# A Nanobody on the Helical Face of a Pyrin Domain Protein

The surface covered by this nanobody was largely helical, with isoleucine, leucine, proline and tyrosine side chains lying among charged and polar neighbors. It belonged to a pyrin domain-containing protein from Pelobates, and the sequence used may represent just one domain. Every structure and effect on binding described here was computed, not measured.

Target sequence: MARTTRGLILSALEDLLEVDFRRFKNHLNDATIITGFGPIPRGRLENADRMDTANIVYNHFSERNSLIATIITLEAIDQRSLADRLRNEIPANYQADLR

Starting nanobody (VHH): QVQLVETGGGLVQAGGSLRLSCAASGNILSIYDMGWFRQAPGKQRELVAAILPEGLTLYADSVKGRFTISRDNTKGSVYLQMNSLKPEDTAVYYCAAQDPRGGSLSWDYWGRGTQVTVSS

Predicted structure:
Amino acid sequence: MARTTRGLILSALEDLLEVDFRRFKNHLNDATIITGFGPIPRGRLENADRMDTANIVYNHFSERNSLIATIITLEAIDQRSLADRLRNEIPANYQADLR
Amino acid sequence: QVQLVETGGGLVQAGGSLRLSCAASGNILSIYDMGWFRQAPGKQRELVAAILPEGLTLYADSVKGRFTISRDNTKGSVYLQMNSLKPEDTAVYYCAAQDPRGGSLSWDYWGRGTQVTVSS
Repeated sequence: MARTTRGLILSALEDLLEVDFRRFKNHLNDATIITGFGPIPRGRLENADRMDTANIVYNHFSERNSLIATIITLEAIDQRSLADRLRNEIPANYQADLR
Repeated sequence: QVQLVETGGGLVQAGGSLRLSCAASGNILSIYDMGWFRQAPGKQRELVAAILPEGLTLYADSVKGRFTISRDNTKGSVYLQMNSLKPEDTAVYYCAAQDPRGGSLSWDYWGRGTQVTVSS
């Protein structure tokens, strides 16, 4: 079984250099990443550490959308290796059900 | 109401190719997550590939470089091009769809499946 959605997001954020983590938060504030969800307000993000930010992203977007928003944001800040790693782990999080 | 119908399965020799098609009702391809799952006898159903409305594609490690998912929104169809097939790829392949606005990682819409058999 894959790690939790929050755990995957946090793991990616923990591997960012501090300058890139700030760029990640700035993109969350500046952009509409997923249709139907607005940018995350600056006041929620400015003092958030990586664990706080993972929780904020999870709660803002919900489970599926938080993973996808994280990938898109990592790509937007030129962190393609981390984005690709997260992309590779998502298939294990998808649940199949025989109906 | 979403209906999914798979075609294109069959018997092929190892090293060969097949292309699976999934016709989706309801004009959903630009809105829903679309994917292919497979289930071999005695194994759990697993995601093979997905194509998401945001333009992302996802692949299981076992098929990367060999399989390609694509869609044609005009025809309402999703495709799985399967190259360099191996006996381990033998399974029933299911088209699946999920409305991402619900936020779940679970998939609620399934086709009936199409058998792919790869012989040595």

Numbering runs sequentially along each chain, not by an antibody scheme. In the starting model, all three binding loops met target Arg64. CDR2 also lay over target Ile68, Ile71 and Arg87, while CDR3 and the framework shared target Tyr94. Each design was compared with its parent, the best sequence up to that point.

## 1. Positions 33 and 100

Replacing aspartate 33 with tyrosine and proline 100 with arginine decreased predicted affinity sharply. In the parent, binder Asp33 formed a salt bridge with target Arg64, while binder Pro100 rested on that arginine and made a backbone hydrogen bond to target Asn65. The variant could not be placed reliably. Removing a negative charge and adding a positive one beside an arginine probably hurt, although the two effects were not separated.

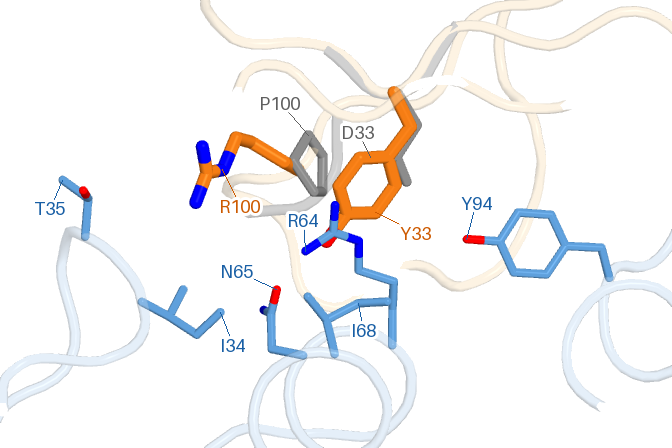
Aspartate 33 to tyrosine and proline 100 to arginine, overlaid on the parent's pose near target Arg64 and Asn65, with old side chains gray, new ones orange and target residues blue. In every panel, a dashed line is a polar contact in that particular model; a bond that most other predictions lack is treated as absent in the text.

## 2. Positions 56, 58, 105 and 106

Leucines 56, 58 and 105 were changed to phenylalanine and serine 106 to glutamate, and the modelled interaction got stronger. Each ring kept the leucine's partners and reached further: binder Phe56 added target Ile72 and Arg87, binder Phe58 added target Ile90 and Pro91, and binder Phe105 added target Ile90. Binder Glu106 lay against target Asp97. Broader nonpolar coverage was a plausible cause, but no single replacement could be credited. All four were carried forward.

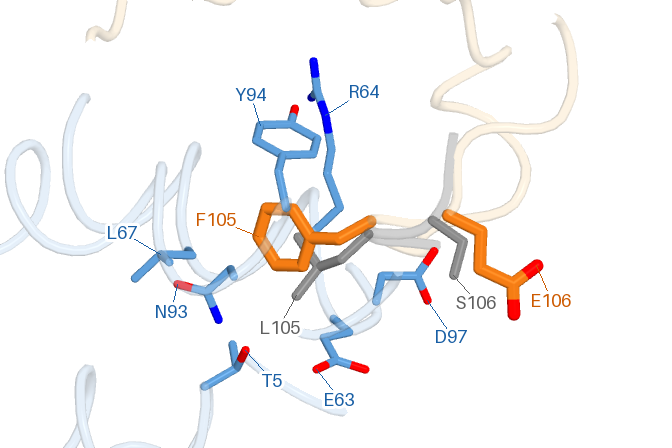
Leucine 105 to phenylalanine and serine 106 to glutamate, with target Glu63, Arg64, Leu67, Tyr94 and Asp97.

## 3. Positions 105 and 107

With phenylalanine 105 changed to threonine and tryptophan 107 to valine, the design was predicted to bind far more weakly. Both CDR3 rings had leaned on target Tyr94, and binder Phe105 also spanned target Glu63, Arg64 and Leu67. No dependable bound arrangement emerged, perhaps because two short, branched side chains could not fill the vacated space.

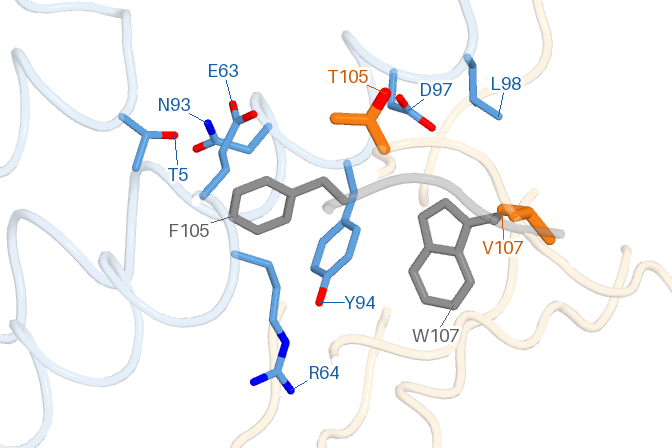
Phenylalanine 105 to threonine and tryptophan 107 to valine, overlaid on the parent's pose near target Glu63, Arg64 and Tyr94.

## 4. Position 103

Glycine 103 to arginine was strongly disfavored by the calculation. The glycine's backbone had hydrogen-bonded to the backbone of target Glu63 and Arg64. The arginine lost those bonds and rested against target Ser62 instead. Such a close approach of two main chains may have depended on glycine's lack of a side chain.

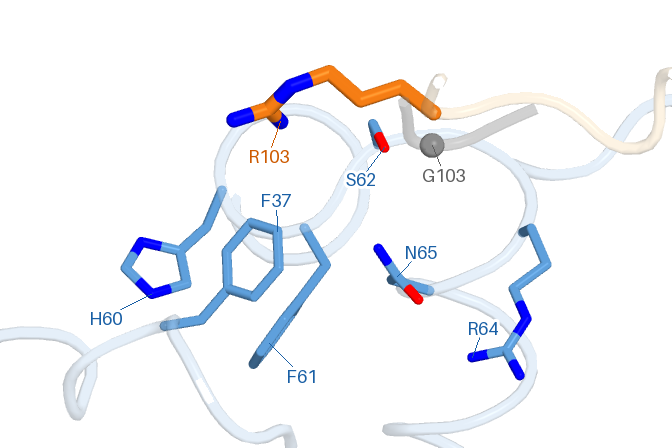
Glycine 103 to arginine, with target Ser62, Arg64 and Asn65.

## 5. Positions 52, 56, 58 and 100

This design combined leucine 52 to isoleucine, phenylalanines 56 and 58 to tyrosine, and proline 100 to threonine. Predicted affinity decreased greatly, and the model found no convincing complex. Binder Leu52 had touched target Arg64, Ile68 and Tyr94, and both rings had covered target isoleucines. Hydroxyl groups on that nonpolar surface, altered branching or a looser CDR3 could each have contributed.

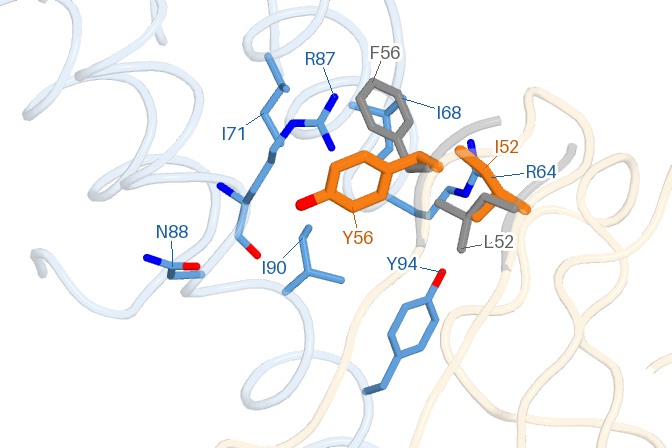
Phenylalanine 56 to tyrosine and leucine 52 to isoleucine, overlaid on the parent's pose near target Ile68, Ile71 and Arg87.

## 6. Positions 53 and 104

Proline 53 to glycine, together with serine 104 to tyrosine, was predicted to diminish binding substantially. Both positions only grazed the target around Arg64, before and after, although binder Leu47 lost a backbone hydrogen bond to target Gln95. The local contacts did not explain so large an effect.

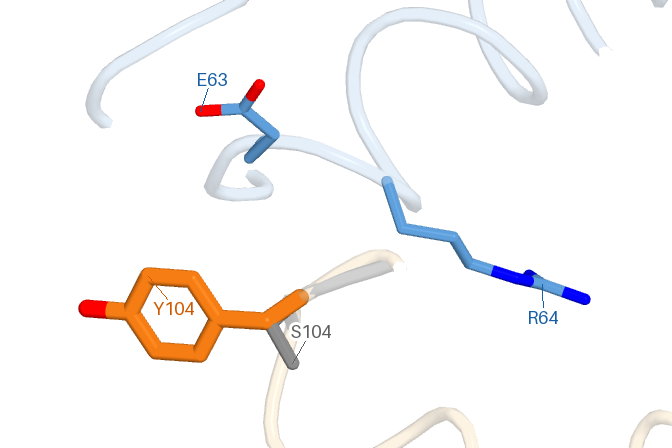
Serine 104 to tyrosine, with target Glu63 and Arg64.

## 7. Position 98

Glutamine 98 to serine increased predicted affinity. Neither residue made a lasting contact with the target, so the interface offered no direct explanation. A smaller side chain at the base of CDR3 may have let the loop settle differently. This design became the parent.

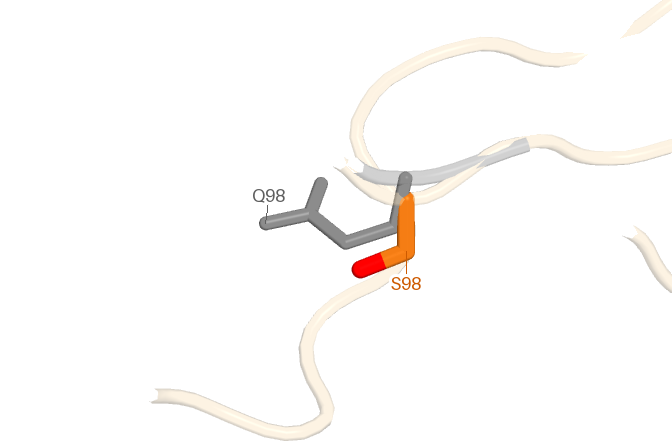
Glutamine 98 to serine, with no target residue near enough to be drawn.

## 8. Positions 54, 57, 104 and 105

The replacements were glutamate 54 to phenylalanine, threonine 57 to tryptophan, serine 104 to aspartate and phenylalanine 105 to lysine. The modelled interaction got much weaker, with no well-defined binding position. Binder Glu54 had supplied a salt bridge to target Arg64 that phenylalanine could not make, and binder Lys105 put a positive charge where a ring had covered the same arginine. These seemed likelier causes than the changes at binder Thr57 and Ser104, which had scarcely reached the target.

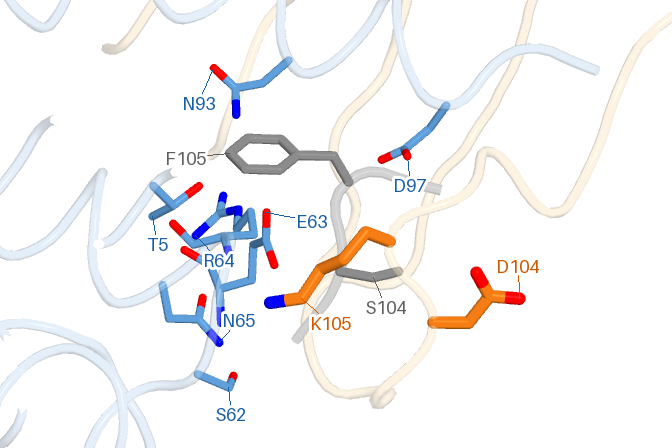
Phenylalanine 105 to lysine and serine 104 to aspartate, overlaid on the parent's pose near target Glu63, Arg64 and Asp97.

## 9. Positions 58 and 105

Changing phenylalanines 58 and 105 back to leucine gave a design predicted to bind much more weakly. Binder Leu58 traded target Pro91 for Tyr94, and binder Leu105 fell short of target Leu67 and Asp97. The framework's backbone hydrogen bonds to target Gln95 also disappeared. At least one of the rings evidently mattered, probably because it filled space that leucine could not.

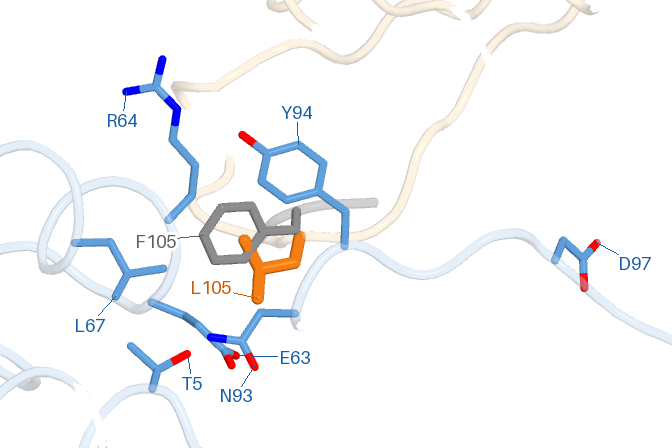
Phenylalanine 105 to leucine, with target Arg64, Leu67, Tyr94 and Asp97.

## 10. Position 56

Phenylalanine 56 to aspartate caused a large decrease in predicted affinity. The ring had covered target Ile68, Ile71, Ile72 and Arg87, and without it the nanobody had no reliable placement. A short carboxylate is costly to strip of water, and the nearby arginine apparently could not compensate for setting one against isoleucines.

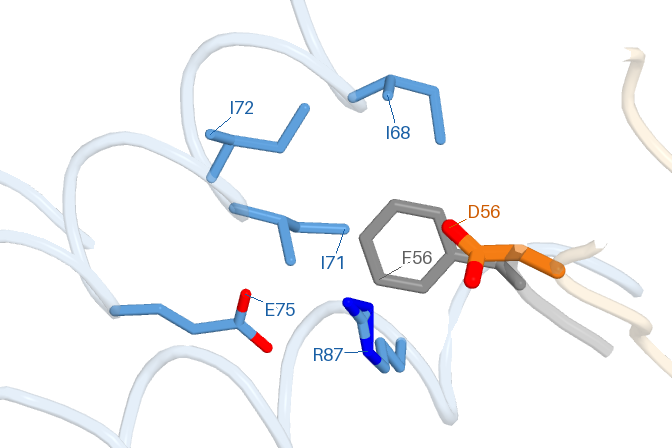
Phenylalanine 56 to aspartate, with target Ile68, Ile71, Ile72, Glu75 and Arg87.

## 11. Positions 59 and 105

The pairing of tyrosine 59 to arginine with phenylalanine 105 to tyrosine was heavily disfavored by the calculation. Binder position 59 stayed at the fringe, near target Pro91. Binder Tyr105 gained a hydrogen bond to target Asn93 but lost contact with target Leu67 and Asp97. The hydroxyl may have displaced the ring, though a cost from the new arginine could not be excluded.

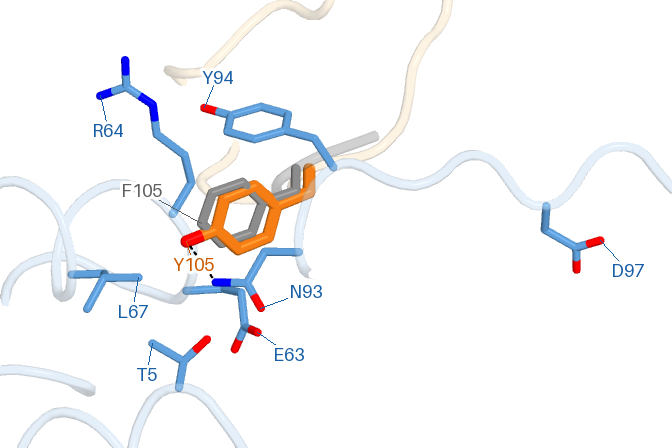
Phenylalanine 105 to tyrosine, with target Leu67, Asn93, Tyr94 and Asp97.

## 12. Positions 33, 52, 56 and 105

Aspartate 33 to tryptophan, leucine 52 to lysine, phenylalanine 56 to proline and phenylalanine 105 to tryptophan were together predicted to diminish binding greatly. No credible complex was obtained. The set removed a salt bridge to target Arg64, placed a positive charge near it, took a ring off the target's isoleucines and enlarged another. The damage could not be apportioned.

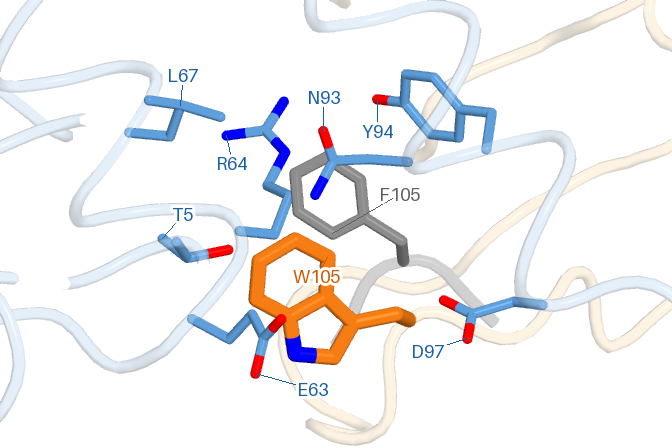
Phenylalanine 105 to tryptophan, overlaid on the parent's pose near target Arg64, Leu67 and Tyr94.

## 13. Positions 33 and 52

When aspartate 33 was changed to serine and leucine 52 to histidine, the modelled interaction got far weaker. Binder Asp33 had paired with target Arg64 and hydrogen-bonded to target Tyr94, while binder Leu52 touched both, along with target Ile68. The variant's placement was uncertain. Serine lacks the charge and histidine is more polar than leucine, so both ion pairing and packing may have suffered.

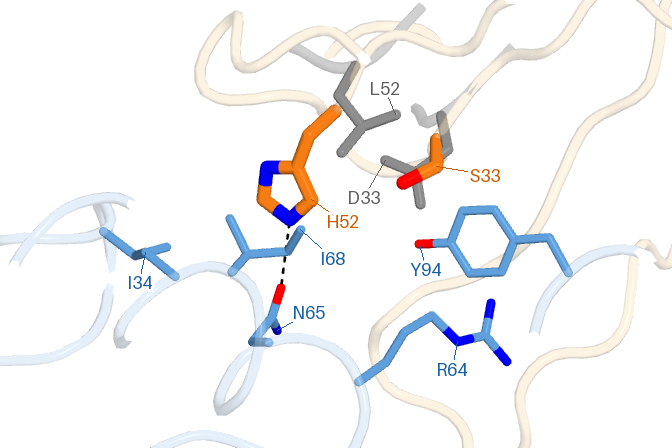
Leucine 52 to histidine and aspartate 33 to serine, with target Arg64, Ile68 and Tyr94.

## 14. Positions 29 and 107

Leucine 29 to valine, together with tryptophan 107 to phenylalanine, was predicted to boost binding. Binder position 29 had no persistent target contact in either form, and binder Phe107 kept the contact with target Tyr94. That tyrosine now also met binder Ala50 but lost its hydrogen bond to binder Asp33. The smaller ring may have allowed closer packing, although the valine could have acted indirectly. Both replacements passed into the parent.

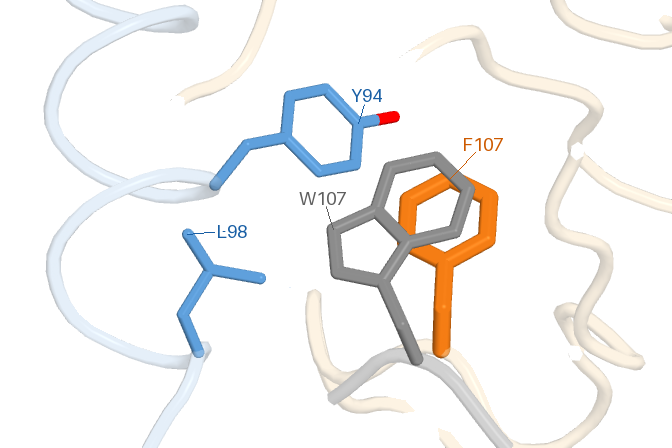
Tryptophan 107 to phenylalanine, with target Tyr94 and Leu98.

## 15. Positions 58 and 106

With phenylalanine 58 changed to glutamine and glutamate 106 to valine, predicted affinity decreased steeply. Binder Gln58 hydrogen-bonded to the backbone of target Arg87 and still touched target Ile90, but no longer covered target Pro91. Binder Val106 lay against target Gln95, which lost its hydrogen bonds to the framework backbone. The new contacts apparently did not repay those given up.

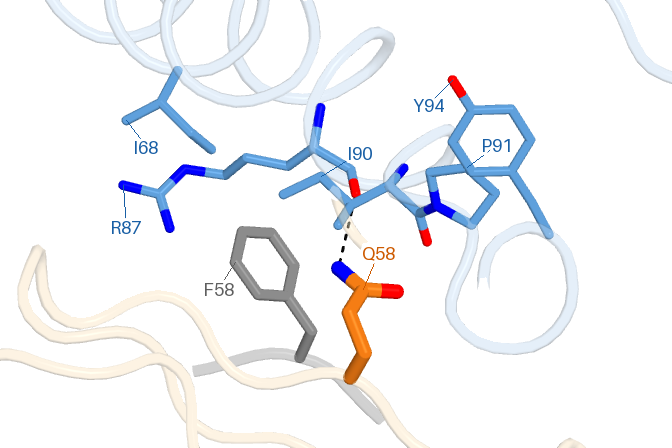
Phenylalanine 58 to glutamine, with target Arg87, Ile90 and Pro91.

## 16. Position 104

Serine 104 to tyrosine, made alone, was strongly disfavored by the calculation. The serine had only brushed the target, whereas the tyrosine pressed against target Glu63. Elsewhere, binder Arg45, Phe56 and Trp110 lost contacts with target Gln95, Glu75 and Leu98, respectively. Bulk at this edge may have shifted the whole nanobody, and could also have contributed to the outcome of design 6.

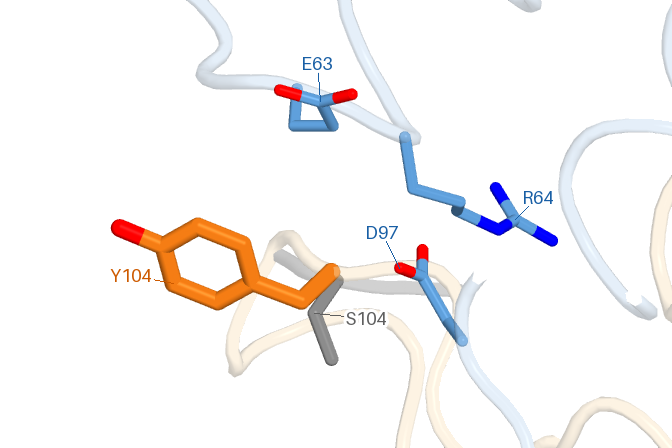
Serine 104 to tyrosine, with target Glu63, Arg64 and Asp97.

## 17. Position 33

A design carrying only aspartate 33 to tryptophan was predicted to bind far more weakly. It lacked the carboxylate that had paired with target Arg64 and could not be positioned with confidence. Designs with tyrosine or the much smaller serine here had also fared badly, albeit alongside other replacements, so lost charge was a more consistent explanation than bulk alone.

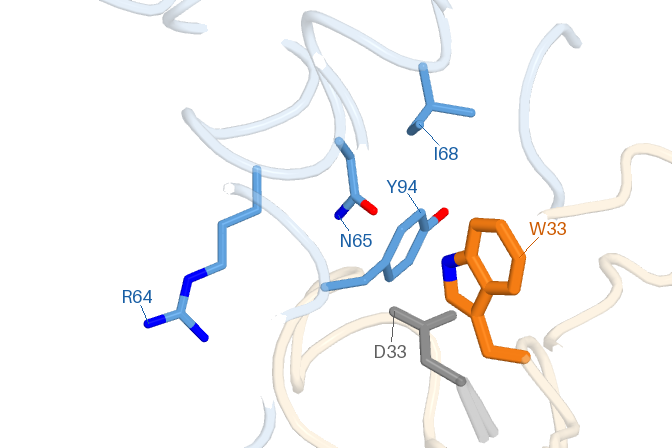
Aspartate 33 to tryptophan, with target Arg64, Asn65, Ile68 and Tyr94.

## 18. Positions 53, 104, 106 and 107

Proline 53 to serine, serine 104 to tyrosine, glutamate 106 to isoleucine and phenylalanine 107 to leucine made the modelled interaction much weaker. Binder Ser53 gained a hydrogen bond to target Arg64, but binder Leu52 parted from that arginine. Binder Ile106 made no steady contact, while binder Leu107 still met target Tyr94. The tyrosine replacement had been costly alone, so the other three could not be judged separately.

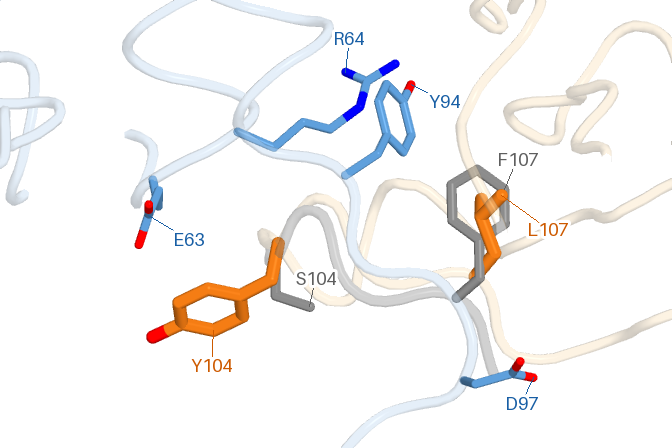
Serine 104 to tyrosine and phenylalanine 107 to leucine, with target Glu63, Arg64, Tyr94 and Asp97.

## The resulting nanobody

Design 14 was the best overall and was predicted to bind far more tightly than the starting nanobody. It carried Phe56, Phe58, Phe105 and Glu106 from design 2, Ser98 from design 7, and its own Val29 and Phe107. Its interface was modelled with confidence.

Final sequence: QVQLVETGGGLVQAGGSLRLSCAASGNIVSIYDMGWFRQAPGKQRELVAAILPEGFTFYADSVKGRFTISRDNTKGSVYLQMNSLKPEDTAVYYCAASDPRGGSFEFDYWGRGTQVTVSS

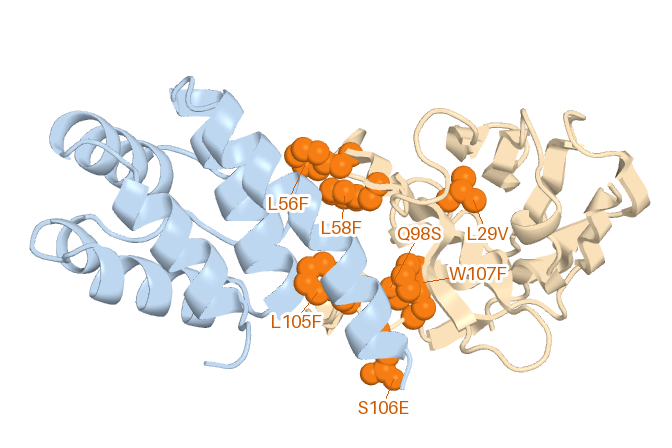
The whole final complex, with the target pale blue, the binder pale orange and side chains that differ from the start as orange spheres.

## What this target asks of a binder

The predictions favored acidic residues at binder positions 33 and 54, both paired with target Arg64, with the more direct evidence at 33. They also favored phenylalanine at three binder positions: 56 over target Ile68, Ile71 and Ile72; 58 against target Arg87, Ile90 and Pro91; and 105 among target Arg64, Leu67 and Tyr94. Glycine was preferred at binder position 103, where the two backbones met.

In the best model, binder Leu52 and Pro100 packed around target Arg64, binder Phe107 covered target Tyr94, and the framework held target Gln95 and Leu98. Serine was favored over the larger alternative tried at each of binder positions 98 and 104, despite little or no target contact.

The calculations argued against removing the acids or adding positive charge near target Arg64, and against bulk at binder positions 103 and 104. They also disfavored every design that exchanged a phenylalanine at binder position 56, 58 or 105, even for another aromatic residue, although most of those designs carried additional changes. On this surface, the predictions favored preserving ion pairs and broad nonpolar packing over gaining an isolated hydrogen bond.